The binder covers a surface of glutathione transferase from Bdelloidea formed by two helical stretches and nearby loops, including the C-terminal tail. Hydrophobic and charged side chains sit close together there. The binder is a nanobody, numbered sequentially along its chain rather than by an antibody convention. All structures and binding changes described here are computational predictions, not observations.

Target: MSTYKLYYFNGRGRAEISRLIFAAAGQKFHDIRYEESEWPTHKTEMPLGQIPVLEINGFKLPQSISIARYLAKEFHLAGKNNLEQAKVDAVADTLTDLINKFAPILWEEEDENKKKEGINKFMTEELPKHLKNLETLGHSYSDGGHFFVGNNLTWVDLYVYDMAQNLLEIDGNLFNQYPWLKANRKEVEKQPRIAAYLKSRPITPY

Starting design: QVQLQESGGGLVQPGGSLRLSCAASGTISLINRMGWYRQAPGKERELVASIANNMPPEYAESVEGRFTISRDNVKNTLYLQMNSLKPEDTAMYYCRDNFGKSWGQGTQVTVSS

At the outset, binder R33 and K101 form salt bridges with target E169 and E110, respectively. Binder F99 rests against target L106 and K115, and framework L47 lies along the target's tail, from I203 to P205.

## Variant 1

N32S/Y59R pushes predicted binding sharply downward from the starting design. Originally, CDR1 N32 grazes target E112 and K115, and CDR2 Y59 grazes target I203. The variant cannot be placed reliably, and such light contacts do not explain the loss.

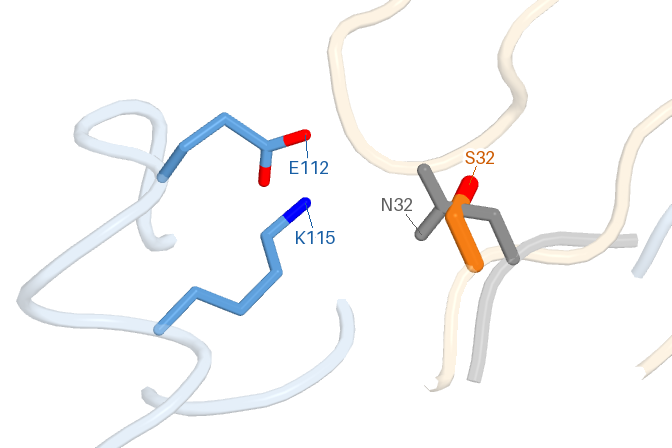
N32S near target E112 and K115, with the old side chain gray, the new one orange and target residues blue. Each close-up shows one of several predicted models, with close polar atoms joined by dashes; the text counts only contacts that most of the models share.

## Variant 2

R33K is predicted to strengthen binding and is carried forward. This CDR1 position keeps its salt bridge to target E169 and remains near the like-charged target R12. Lysine gives up packing on target P205, but packs against E169 and hydrogen-bonds to the target's T204 backbone. The slimmer side chain may fit better beside the glutamate.

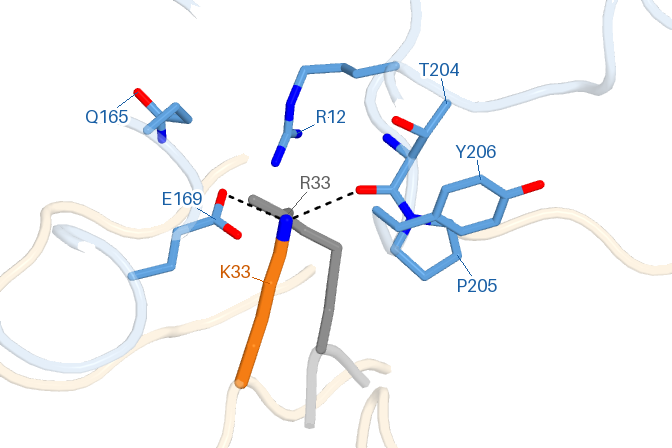
R33K with target R12, E169, T204 and P205.

## Variant 3

The computed effect of A52V/Y59R/N98Y/F99Y, judged against the best design so far, is a large reduction in binding. Beforehand, binder A52 contacts target E169, N98 contacts target P205, and F99 lies against target L106, K115 and I119. No dependable pose emerges. Added bulk could crowd these sites, but no single mutation can be blamed.

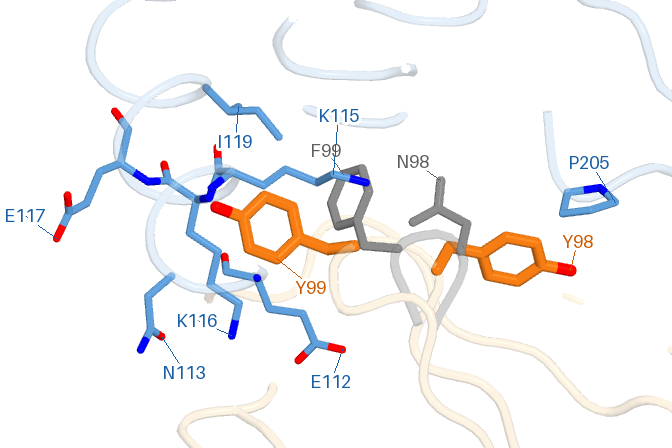
N98Y/F99Y laid onto the earlier pose, near target K115, I119 and P205.

## Variant 4

With S29Q/I31S/A52F/N54L, the binder is expected to bind far less avidly. S29 and I31 in CDR1 make only glancing contacts, while A52 and N54 in CDR2 sit against target E169 and G172. Larger hydrophobic groups may fit poorly there, although the variant's placement is too uncertain to tell.

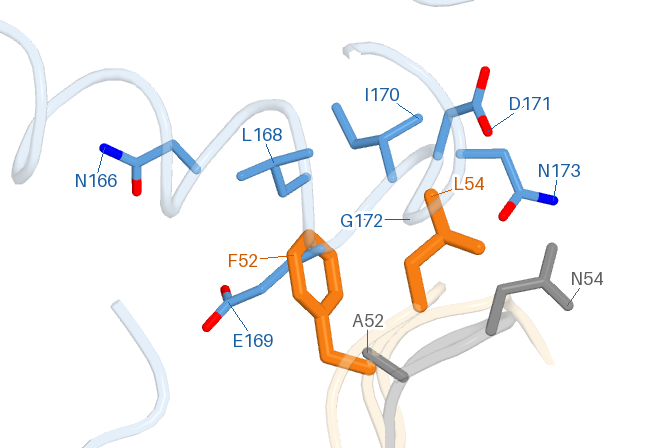
A52F/N54L laid onto the earlier pose, near target E169 and G172.

## Variant 5

For S29L/Y59R, the prediction is weaker binding. Leucine loses the faint contact of binder S29 with target K116, while arginine brushes target I203 just as tyrosine does. These small differences leave the decline unexplained. Y59R recurs in weaker variants but is never tested alone.

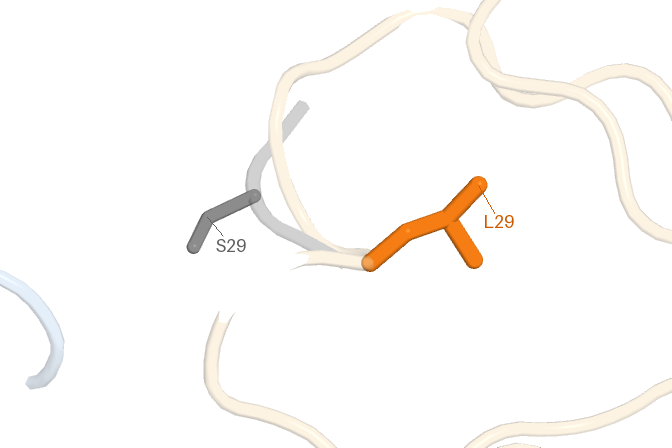
S29L, with the old binder laid onto the new pose and no target residue close enough to draw.

## Variant 6

Y59F moves predicted binding essentially nowhere and is not retained. Both rings only skim target I203, so the tyrosine hydroxyl appears to contribute little here.

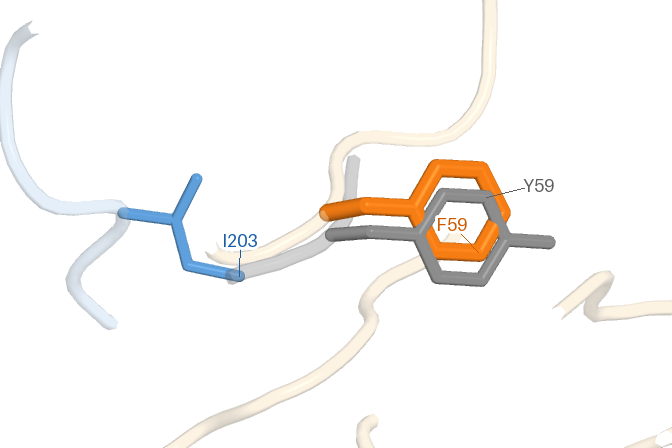
Y59F beside target I203.

## Variant 7

I31F/A52V/N54G/G100P is predicted to weaken binding greatly, and the model finds no reliable arrangement for it. In the parent, binder I31 lightly touches target N120, E169 and I170, A52 and N54 contact target E169 and G172, and G100 has no stable partner. Introducing glycine and proline changes backbone flexibility, which might disturb CDR2 and CDR3.

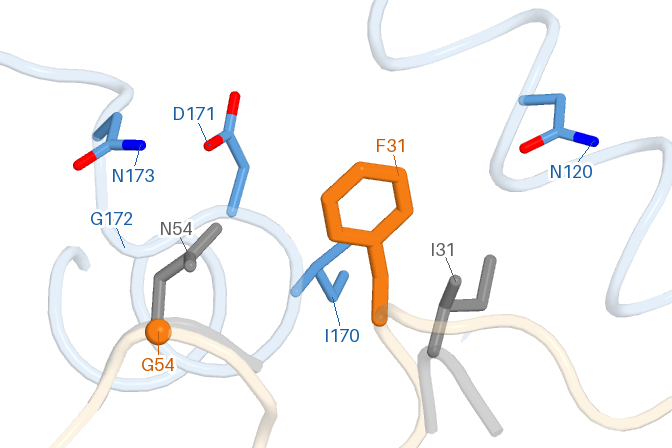
I31F/N54G laid onto the earlier pose, near target N120, I170 and G172.

## Variant 8

The modelled effect of N54M/F99N on binding is a steep reduction, with no trustworthy pose. Methionine replaces the asparagine against target G172, and a small polar amide replaces the ring against target L106, K115 and I119. Losing that hydrophobic cover is a plausible cause, though the two mutations are not separated.

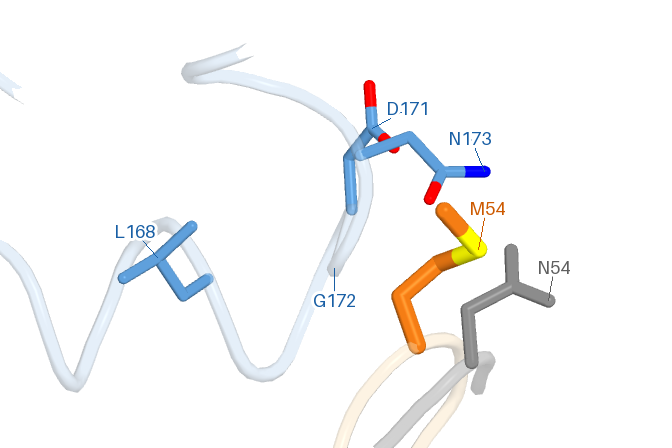
N54M laid onto the earlier pose, near target L168 and G172.

## Variant 9

With K33R/A52Y, the model suggests that the binder binds less avidly. Arginine keeps the salt bridge to target E169 and hydrogen-bonds to the backbone of target T204 and P205, but loses lysine's packing on E169. Tyrosine contacts E169, as alanine does. The result agrees with the earlier preference for lysine, although A52Y may also contribute.

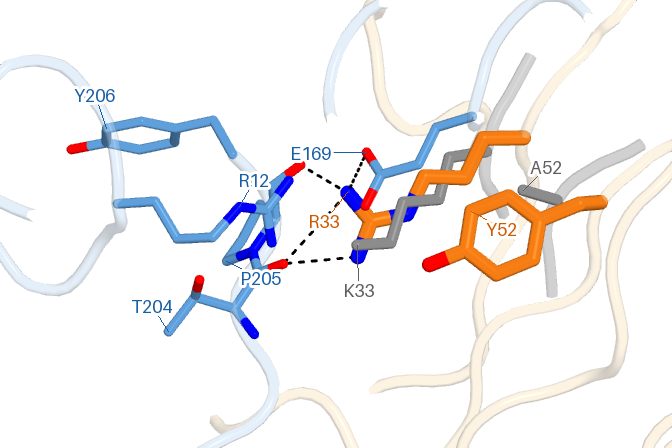
K33R/A52Y with target R12, E169, T204 and P205.

## Variant 10

For Y59F/F99L, the computed verdict is weaker binding. Binder position 59 still grazes target I203. Leucine at 99 keeps contact with target K115 but no longer reaches L106 or I119, and the salt bridge from binder K101 to target E110 disappears.

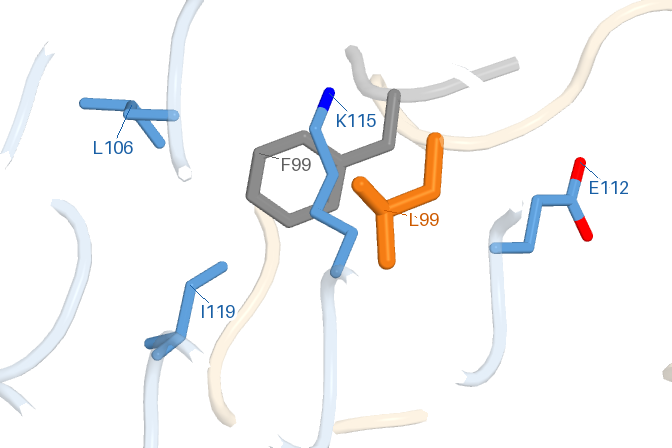
F99L near target L106, K115 and I119.

## Variant 11

I31M shifts predicted binding neither up nor down and is set aside. Methionine packs against target N120 and I170, which isoleucine only brushes. Closer contact at this CDR1 position brings no evident benefit.

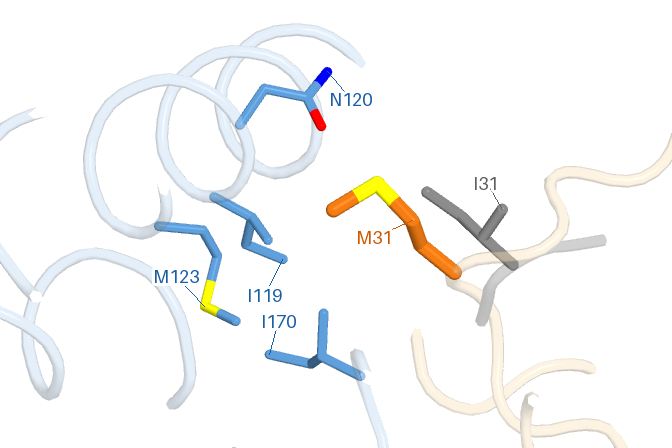
I31M beside target N120 and I170.

## Variant 12

F99L alone is predicted to leave binding about unchanged and is not kept. As in variant 10, contacts with target L106 and I119 and the salt bridge to target E110 are lost. Those losses therefore cannot by themselves explain that variant's decline. Y59F and F99L are each tolerated singly, and the contacts do not reveal why the pair fares worse.

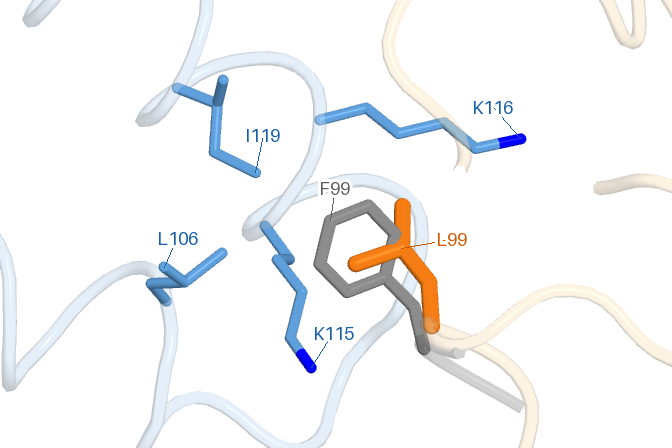
F99L with target L106, K115, K116 and I119.

## Variant 13

The predicted effect of N32I on binding is an improvement, making this the best design so far. In the parent, the CDR1 asparagine has no persistent target contact. Isoleucine settles against target I119 and I170, probably helping by burying hydrophobic surface from both helical stretches.

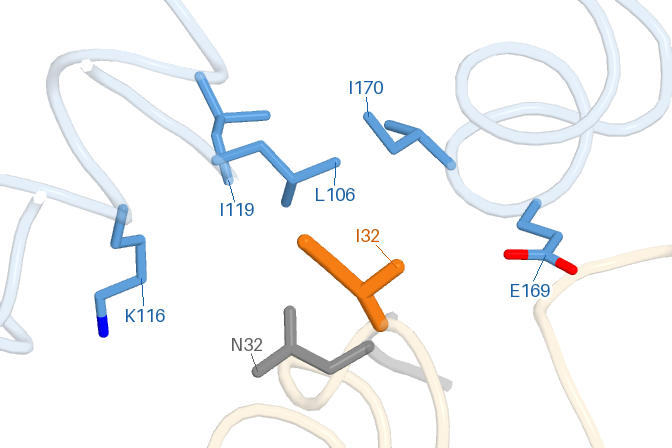
N32I between target I119 and I170.

## Variant 14

With A52D/N53T/M55Q/F99Q, the binder is expected to bind much less avidly, and its position is unresolved. Aspartate puts a negative charge where binder A52 meets target E169, and threonine replaces the lightly touching N53. Glutamines replace the hydrophobic M55 and F99, which cover target L168 and L106. Repulsion and lost hydrophobic packing could both contribute.

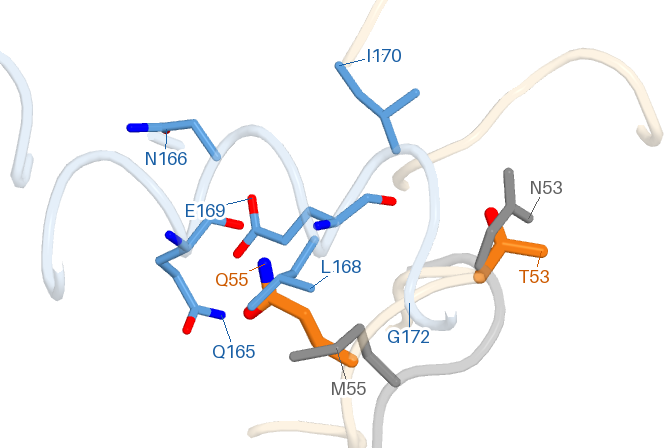
N53T/M55Q laid onto the earlier pose, near target L168, E169 and G172.

## Variant 15

For E58Q/N98L, the prediction is stronger binding, and both mutations carry forward. Glutamine removes a CDR2 negative charge near target E169 while loosening contact with target I203. Leucine keeps the CDR3 contact with target P205, offering a nonpolar partner for the proline ring. Binder F99 gains target Y206, while framework Y37 and L47 lose P205. Either mutation could account for the gain.

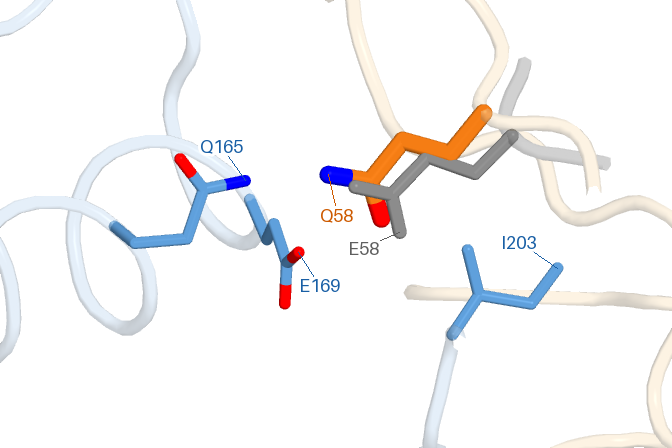
E58Q near target Q165, E169 and I203.

## Variant 16

L30N/N54S/Q58E/F99Y pushes predicted binding upward and becomes the best design so far. Tyrosine keeps phenylalanine's packing on target L106 and Y206 and its backbone hydrogen bond to target K115, and adds hydrogen bonds to target N166 and E169. Binder N30 newly grazes target K116, and S54 stays lightly in touch with target G172.

The new hydroxyl is an appealing explanation, but F99Y is not isolated and also occurs in the much weaker variant 3. Binder E58 returns near target E169, so removing that charge is not essential.

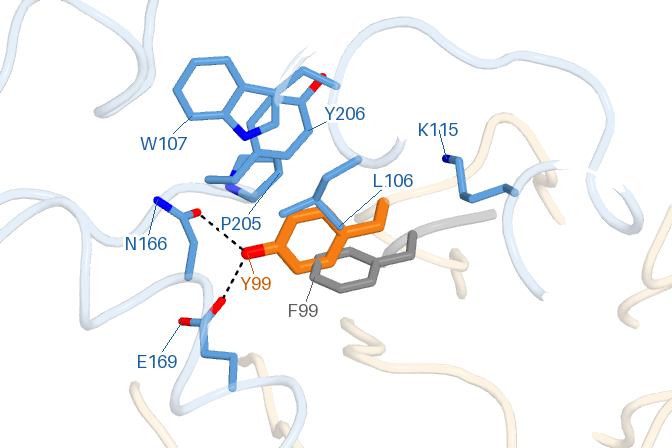
F99Y with target L106, K115, N166, E169 and Y206.

## Variant 17

N53D is predicted to leave binding much the same and is not adopted. Like asparagine, this CDR2 aspartate only brushes target L168 and E169, and it also grazes target I170 and G172. Its charge may be too peripheral to matter.

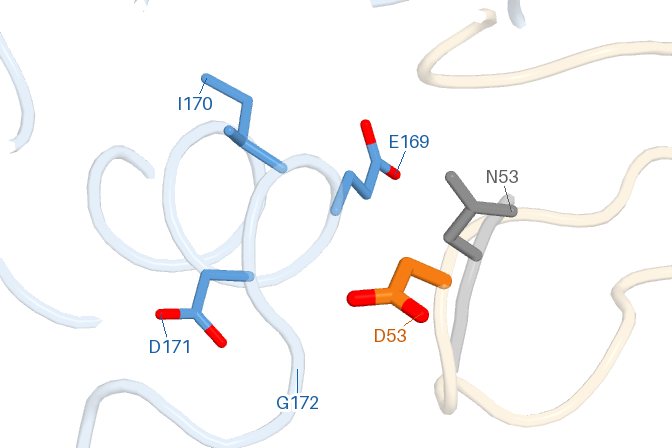
N53D near target E169, I170 and G172.

## The resulting design

The best design overall is variant 16, which carries L30N/N32I/R33K/N54S/N98L/F99Y relative to the start. It is predicted to bind far better than the starting design, with a confidently modelled interface.

Final design: QVQLQESGGGLVQPGGSLRLSCAASGTISNIIKMGWYRQAPGKERELVASIANSMPPEYAESVEGRFTISRDNVKNTLYLQMNSLKPEDTAMYYCRDLYGKSWGQGTQVTVSS

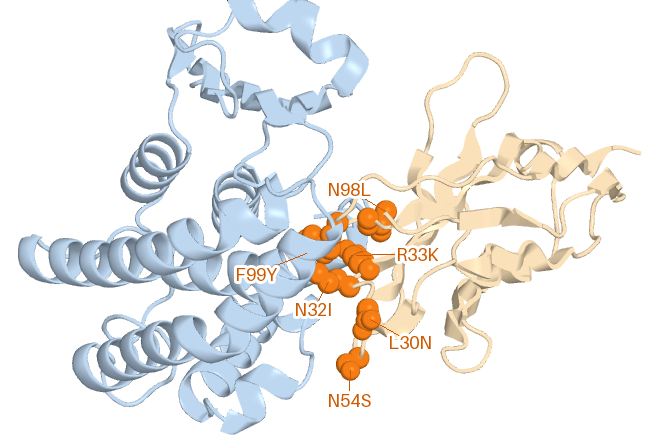
The whole final complex, with the target pale blue, the binder pale orange and side chains that differ from the start as orange spheres.

## What this target favors

The predictions favor hydrophobic contacts arranged around target E169. The clearest preferences, each from a single mutation, are lysine at binder position 33, pairing with E169 and reaching the target's tail backbone, and isoleucine at 32, against target I170.

With less direct support, they favor leucine at binder 98 on target P205 and tyrosine at 99, covering target L106 and Y206 while hydrogen-bonding to N166 and E169. Binder L47 on the target's tail, A52 on target E169, M55 on target L168 and the salt bridge from K101 to target E110 complete the main contacts.

The predictions disfavor combinations that enlarge or charge binder A52, put arginine at 59, or put a polar amide at 99, although none of these changes is tested alone. The single substitutions tried at binder positions 31, 53 and 59 offer no predicted gain.